Reading the interface between a nanobody and GfV-B16-ORF1

The surface our starting nanobody covers is a helical stretch of GfV-B16-ORF1, a protein from Ichnoviriform, where exposed hydrophobic side chains lie between charged ones.

Target sequence: MYCVVDVLGFKQSGEKFILKEFAMIIFDGETMKHWEFVVKPPYPFDNLLKEHQIMNLWMTRNVHGISWDSGTITHEESKPYIRKILKKARTIYVRGSEKKKWLQSVLGFSVHIVDLKKHECPSTMKLKELLGLTCAVDQYAMGFESAGENVKLIRRWMLQTNIIPESKENNCCRCPFSI

Starting nanobody sequence: EVQLVESGGGLVQAGDSLRLSCTASGRTSGINIVAWFRQAPGKEREFVSVILTDYSVADYADSVRGRFSISADSAKNTVYLQMNSLKPEDTAVYYCAVITKFSSFSLSSEESYDHWGQGTQVTVSS

Structure prediction before any mutation:
């Protein structure tokens, strides 16, 4: 079993990451499952330092379109849920050392986490260009970044570059292209 | 290309007020973080203030907080720095700067800004 994980969010004092969107693809050797959720803010927006208010509003407007106040579950609810699902994974794939470090801090157990940036995985913006994907999620259709779409792009690149073997379940793609 | 032009500098006495302007022209799409920096003679360039123009959210260096006010007029592509209760230590060349691409640095760090104006001189006499 392997997982592909991506996350989007905000920053707070001390350069700490605040999770907003969590997404993963899980493959158990037979079936592929896709999960995503948005986490409620840990505290009111006005508690942020002004610098972080500015940067986080900019990120909402220009990067991912996720508002501070959005979300369906709390941070306290999300962590046990992430740990429960990822505990079953033999290997977890992420793109970027910051996302790897964040994920290690959340899991609290030892697991093999591969940073795909070290395998020359392009940025998600470049992957959109290379793979020509138009798979619609409302945020993605408006040009916003989505962790849910990012994990799909990353997995397709991994298949194309033979980092993971061809799957019997490779028919789960909702896009018109399967590159 | 974006071009930034500062104006409104001059010579004033301590306790006076001045208003600086920073007008953006050229390729301005997506420019909504605008900052002021200043450089006194023989010193490094230092952060003064920053604004997110779309939301009018601002931050200030501690040395100017409560005396300076930053604002924006998006219709004119112009950001203002209102400087009140000026002191001789406010004497510097004032620069405006913008972020046009992703940055991993803080908003108070000059490395975060990729386009700069030519600067306008402010001189405060005792």
């Amino acid at each position: 079993m392997y997982c592909v994980v991506d996350v989007l969010g905000f920053k707070q004092s001390g350069e700490k990451f605040i999770l907003k969107e969590f997404a993963m693809i899980i493959f158990d050797g037979e079936t592929m499952k896709h999960w995503e959720f948005v986490v409620k803010p840990p505290y009111p927006f006005d508690n942020l330092l002004k610098e972080h208010q500015i940067m986080n509003l900019w990120m909402t407007r220009n990067v991912h379109g996720i508002s501070w106040d959005s979300g369906t579950i709390t941070h306290e609810e999300s962590k046990p849920y992430i740990r429960k699902i990822l505990k079953k994974a033999r290997t977890i794939y992420v793109r970027g050392s910051e996302k790897k470090k964040w994920l290690q801090s959340v899991l609290g157990f030892s697991v093999h986490i591969v940073d795909l940036k070290k395998h020359e995985c392009p940025s998600t913006m470049k992957l959109k260009e290379l793979l020509g994907l138009t798979c619609a999620v409302d945020q993605y259709a408006m040009g916003f970044e989505s962790a849910g779409e990012n994990v799909k792009l990353i997995r397709r690149w991994m298949l194309q570059t033979n980092i993971i073997p061809e799957s019997k379940e490779n028919n789960c793609c909702r896009c018109p292209f399967s590159i | 290309e974006v071009q930034l032009v500062e104006s409104g500098g001059g010579l004033v006495q301590a306790g006076d007020s001045l208003r600086l302007s920073c007008t953006a022209s050229g390729r301005t799409s997506g420019i909504n973080i605008v900052a002021w920096f200043r450089q006194a003679p023989g010193k490094e360039r230092e952060f003064v203030s920053v604004i997110l123009t779309d939301y009018s959210v601002a931050d200030y260096a501690d040395s100017v907080r409560g005396r300076f006010s930053i604002s924006a007029d998006s219709a004119k592509n112009t950001v203002y720095l209102q400087m009140n209760s000026l002191k001789p230590e406010d004497t510097a060349v004032y620069y405006c700067a913008v972020i046009t691409k992703f940055s991993s640095f803080s908003l108070s760090s000059e490395e975060s800004y990729d386009h700069w104006g030519q600067g306008t001189q402010v001189t405060v006499s005792s």

All the structures and binding effects here come from a predictive model, and none from the bench. Numbering runs sequentially along each chain, without an antibody scheme, and substitutions are always in the binder.

At the outset, binder I33 in CDR1, L52, Y55 and V57 in CDR2, and L107 in CDR3 share a hydrophobic patch made of target I54, M55, L57 and W58. At its edges, binder D54 forms a salt bridge with target R61, and binder D59 rests against target K50. This design is our first running best.

If L52W, S106I and L107I are made, would you call the result a stronger or weaker binder? Prediction: much weaker. Binder L52 lies against target I54, L57 and W58, and binder L107 against target E51, I54 and M55, while binder S106 only grazes the helix. The variant cannot be placed reliably, perhaps because both leucines are reshaped at once.

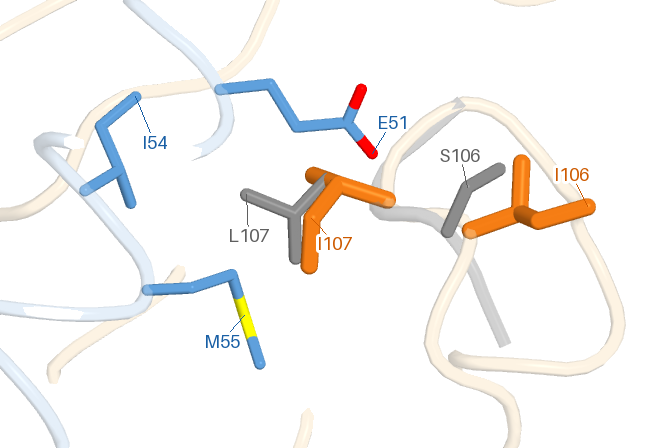
L107I and S106I on the earlier pose, with old side chains gray, new ones orange, and target E51, I54 and M55 blue. Only one of the repeated predictions is pictured each time, with dashes for its possible hydrogen bonds; only those that persist from model to model count as bonds in the text.

What would you expect from I33Y with L107H? Prediction: roughly unchanged binding, so the starting design stays. Binder Y33 keeps target W58, leaves I54, and meets M55, hydrogen bonding to its backbone. Binder H107 keeps target M55 but trades E51 and I54 for a hydrogen bond to Q12. Other contacts appear, including with target S13 and M125, so gains may offset losses.

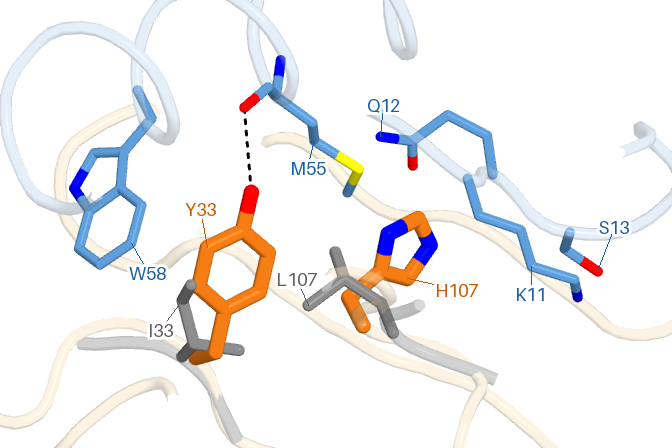
L107H and I33Y in the new pose, with target Q12, M55 and W58.

Does the I33R, V50T, D59N variant bind more tightly than the running best? Prediction: no, binding is far weaker. No dependable pose emerges. Arginine puts a charge where isoleucine covers target I54 and W58, asparagine removes one beside target K50, and threonine adds polarity at the fringe of target I54. Any of these could contribute.

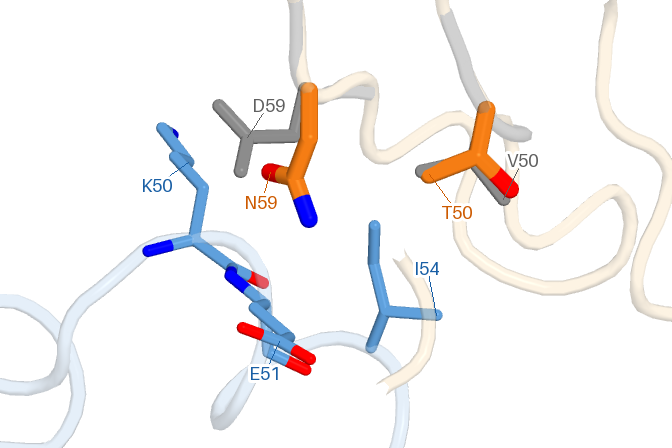
D59N and V50T on the earlier pose, near target K50, E51 and I54.

Is the V50G, L52M, L107G variant a poorer binder than the running best? Prediction: yes, far poorer. All three original side chains reach target I54, though valine only just. Deleting two and making the third more flexible plausibly strips away hydrophobic cover, but the new placement is uncertain.

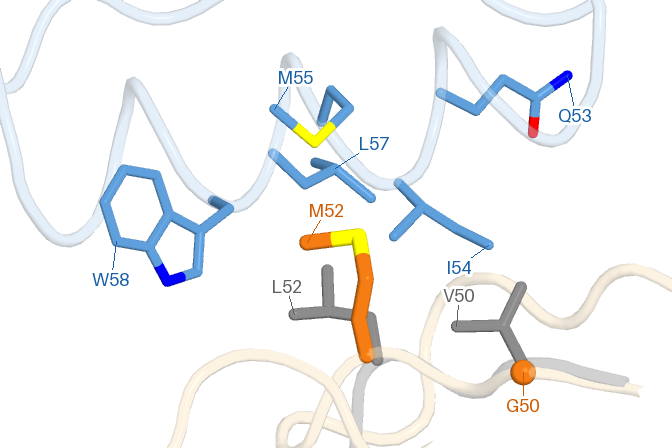
L52M and V50G on the earlier pose, near target I54, L57 and W58.

Are L52F and A58I likely to make the binder stickier? Prediction: no, likely much less sticky. Both add bulk, one on the hydrophobic patch and one where alanine skims target K50 and I54. Crowding is possible, though there is no trustworthy pose to confirm it.

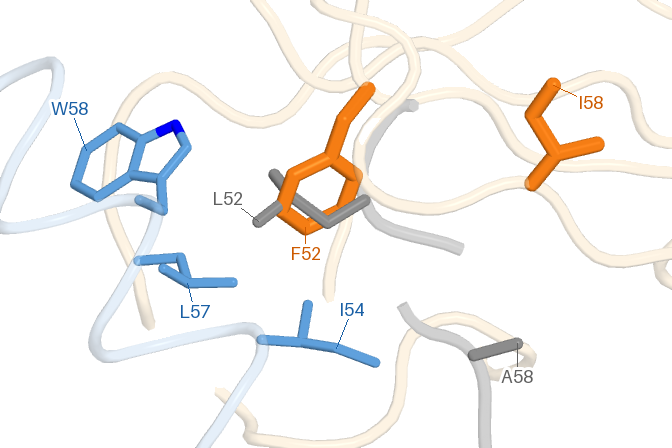
L52F and A58I with target I54, L57 and W58.

With D59E, S106Y and L107I, is the binder stronger or weaker? Prediction: much weaker, with no settled pose. Glutamate keeps the charge beside target K50, and isoleucine keeps a hydrophobe for target I54 and M55. Their altered shapes may matter, as may the large tyrosine near target E51.

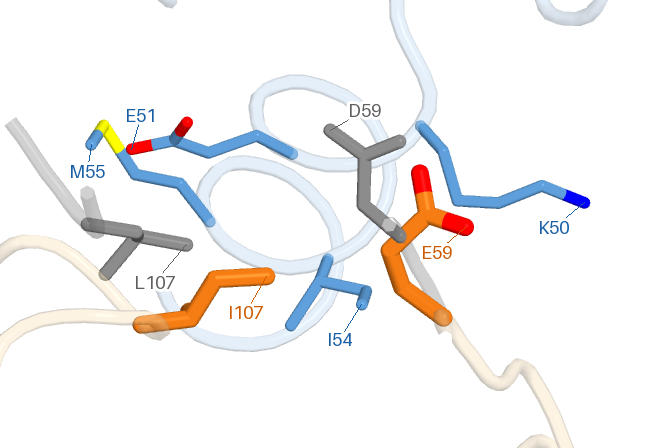
D59E and L107I with target K50, E51, I54 and M55.

What should we expect if L52I and D59Y are applied? Prediction: far weaker binding, most likely. Isoleucine moves the branch point of a side chain fitted against target I54, L57 and W58, and tyrosine replaces the acid beside target K50. The new contacts are unresolved, so either could be responsible.

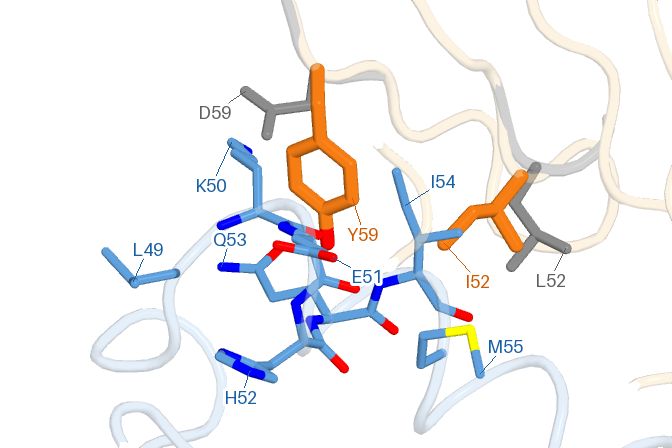
D59Y and L52I on the earlier pose, along target L49 through M55.

Do I33M, L52M and D59L tighten binding? Prediction: no, they weaken it greatly, and the pose is in doubt. Two flexible methionines replace branched residues on target I54 and W58, while leucine offers target K50 no charge. Hydrophobic character alone seems insufficient.

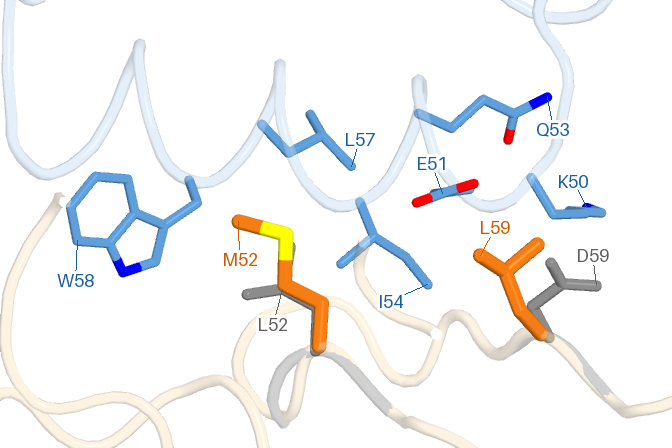
L52M and D59L on the earlier pose, near target K50, I54, L57 and W58.

Is the I33Q, D59M variant a poorer binder? Prediction: yes, by a wide margin. A polar amide replaces the isoleucine on target I54 and W58, and a hydrophobe replaces the aspartate by target K50. Both look chemically mismatched, although the model cannot say where they end up.

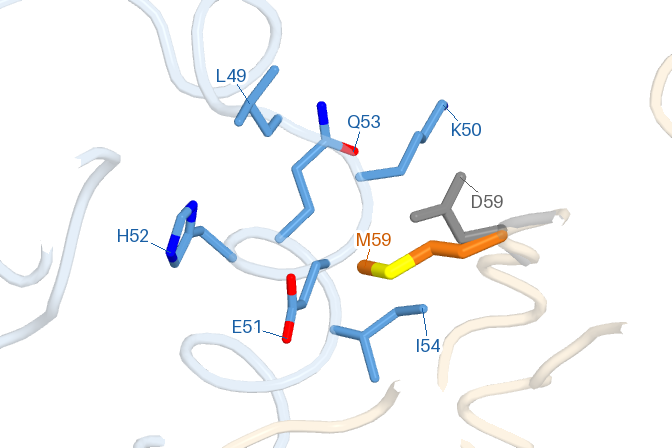
D59M on the earlier pose, along target L49 through I54.

Will I33L, T53V and Y55F make the binder stickier? Prediction: no, likely less sticky. Originally, binder I33 touches target I54 and W58, binder Y55 touches target L57, and binder T53 has no consistent partner. The variant has no clear placement, and these contacts do not explain the cost of such mild substitutions.

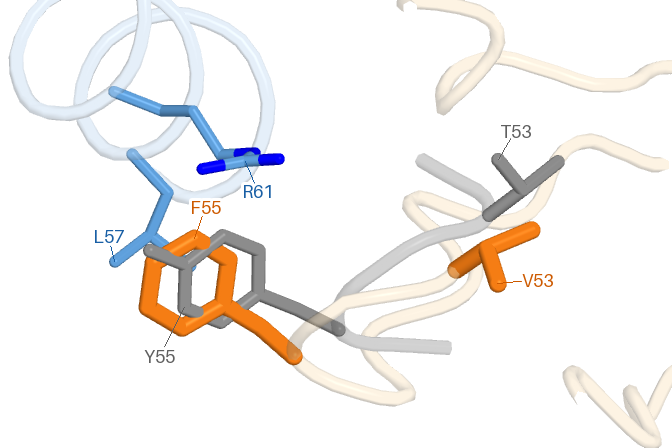
Y55F and T53V with target L57 and R61.

If we make N32Q, F102L and F105W, is the result stronger or weaker? Prediction: far stronger, and this becomes the running best. Neither phenylalanine holds a steady contact. Now, in a shifted pose, binder L102 sits on target M55 and W58, and binder W105 spreads over the target strand residues K11, E15, K16 and F17.

Binder Q32 exchanges asparagine's hydrogen bond to target W58 for one to N62, while leaning on W58 and R61. Binder S104 also gains a backbone hydrogen bond to target K11. Gripping the strands as well as the helix probably explains the gain, though no single substitution can take the credit.

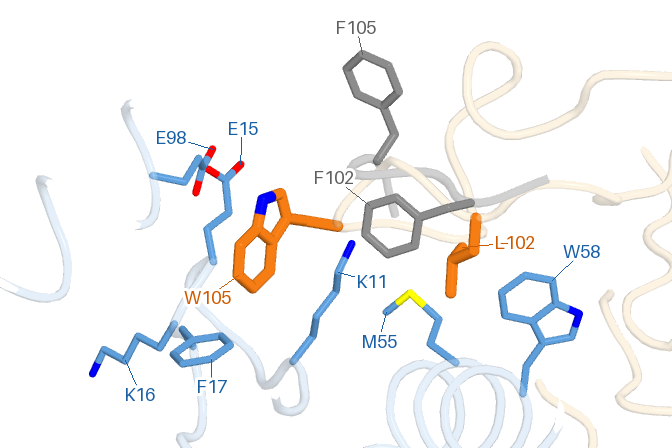
F105W and F102L in the new pose, with target K11, E15, K16, F17, M55 and W58.

What would you expect on adding V57F and L107I to this running best? Prediction: much weaker binding, without a reliable pose. Both original residues press on target I54, and the leucine also meets target E51 and M55. A bulky ring or an earlier branch may disturb that shared fit.

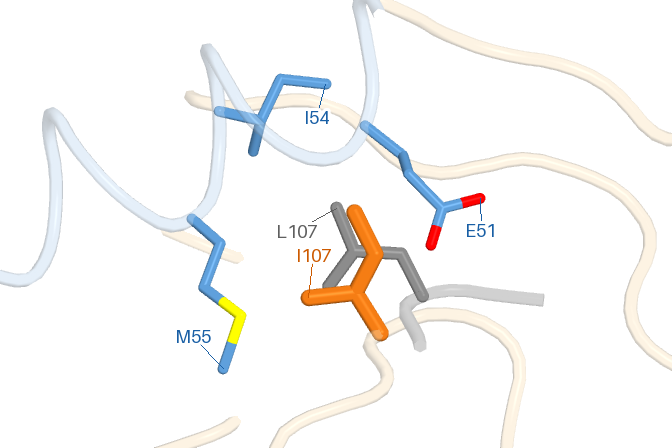
L107I with target E51, I54 and M55.

Does the L52F, S104T, S108Y variant bind more tightly? Prediction: no, far more weakly, and in a different pose. Binder F52 leaves target I54 and L57 for M55 and W58. Binder T104 loses the backbone bond to target K11 and meets target V63, while binder Y108 moves from the edge of target E51 onto K11 and Q12. These contacts apparently cannot replace the old arrangement.

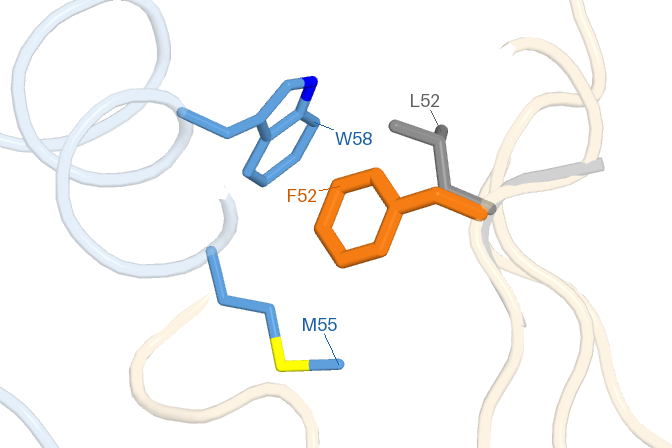
L52F in the new pose, with target M55 and W58.

Is the S103T, S104G variant a poorer binder? Prediction: no, a better one, and both substitutions join the running best. Binder position 103 still brushes target K11, and position 104 keeps its backbone hydrogen bond there, so the contacts leave the gain unexplained. Glycine might let the loop turn with less strain.

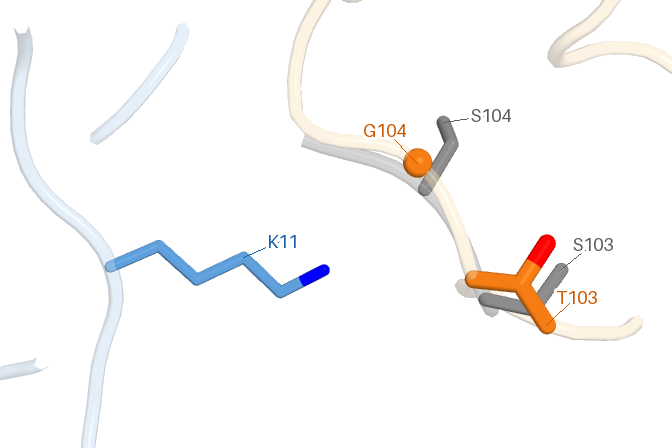
S104G and S103T with target K11.

Are D59W, L102Y and S106W likely to add stickiness? Prediction: no, the binder is likely far less sticky. It docks differently, with binder W59 leaving target K50 for K11, G14, E15 and M55. Binder Y102 keeps target W58 but swaps M55 and M59 for N62. Binder W106 reaches target K11, F17, E98 and K99, whereas serine merely skims E51 and M55. The larger rings may not fit the earlier pose.

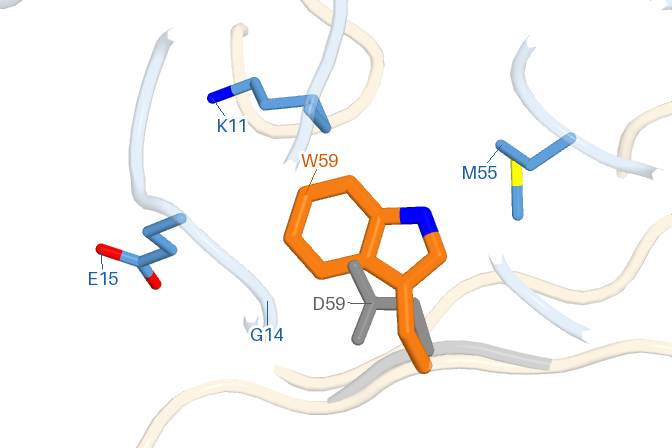
D59W in the new pose, with target K11, G14, E15 and M55.

Would you call the V57L, K101R variant stronger or weaker? Prediction: neither, and the running best stands. Binder L57 extends valine's contact with target I54 to K50 and Q53, while arginine, like lysine, hardly reaches target W58. Touching more residues brings no computed benefit here.

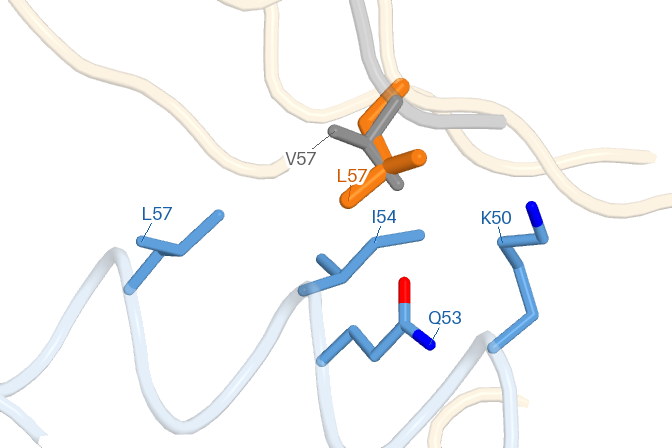
V57L with target K50, Q53, I54 and L57.

What do you expect from D59Q and G104L? Prediction: much weaker binding. Binder Q59 slips from target K50 to E51. Binder L104 loses the backbone bond to target K11 and scarcely meets M55, and binder W105 loses target K16. Both ends of the interface appear to loosen.

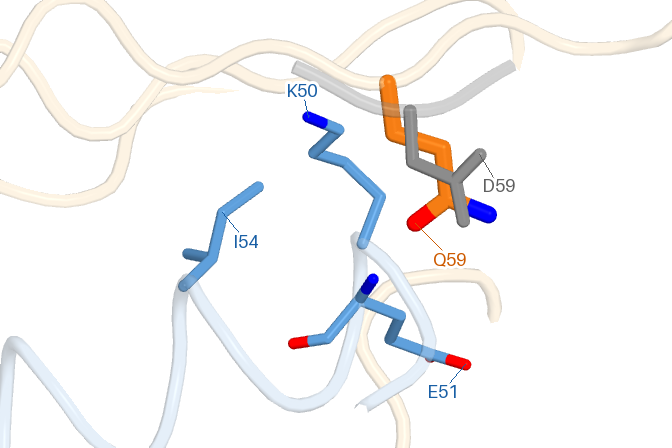
D59Q with target K50, E51 and I54.

Does the Y55H, V57L, E111S variant bind more tightly than the running best? Prediction: no, binding is essentially unchanged, and nothing is carried forward. Histidine rests on target L57 as tyrosine does, leucine again reaches target K50, Q53 and I54, and binder position 111 remains without a steady partner. These sites seem to tolerate modest changes.

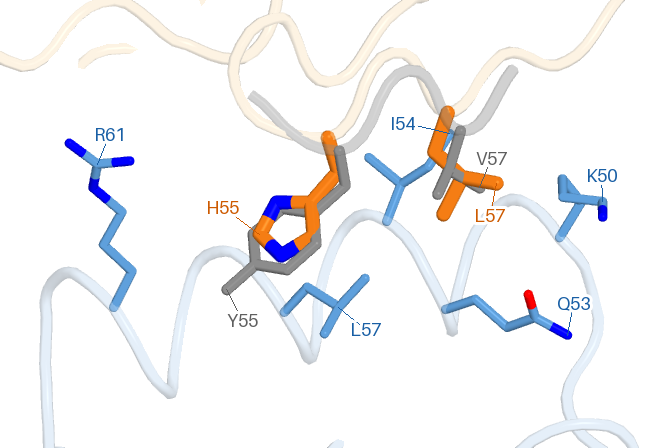
V57L and Y55H with target K50, Q53, I54, L57 and R61.

The overall best carries N32Q, F102L, S103T, S104G and F105W. It is predicted to bind far better than the start, with a confidently modelled interface.

Final sequence: EVQLVESGGGLVQAGDSLRLSCTASGRTSGIQIVAWFRQAPGKEREFVSVILTDYSVADYADSVRGRFSISADSAKNTVYLQMNSLKPEDTAVYYCAVITKLTGWSLSSEESYDHWGQGTQVTVSS

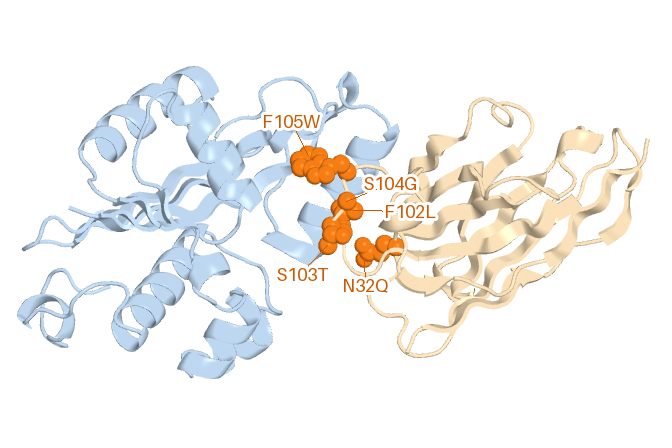
The final complex, with the target pale blue, the binder pale orange, and side chains that differ from the start as orange spheres.

So what does this target want? The predictions favor aliphatic side chains on its helical patch, supplied by binder I33, L52, V57, L102 and L107, with a ring at binder position 55. Around them, they favor binder Q32 bonding to target N62, and binder aspartates 54 and 59 beside target R61 and K50. On the strands, they favor a broad tryptophan at binder position 105, preceded by threonine and a glycine whose backbone bonds to target K11.

They disfavor variants that replace binder L52 or D59, put isoleucine or glycine at 107, or put threonine or leucine at 104. Those substitutions always come with others, so each warning is an inference. Overall, the predictions favor preserving the fit on the helix while extending CDR3 onto the neighboring strands.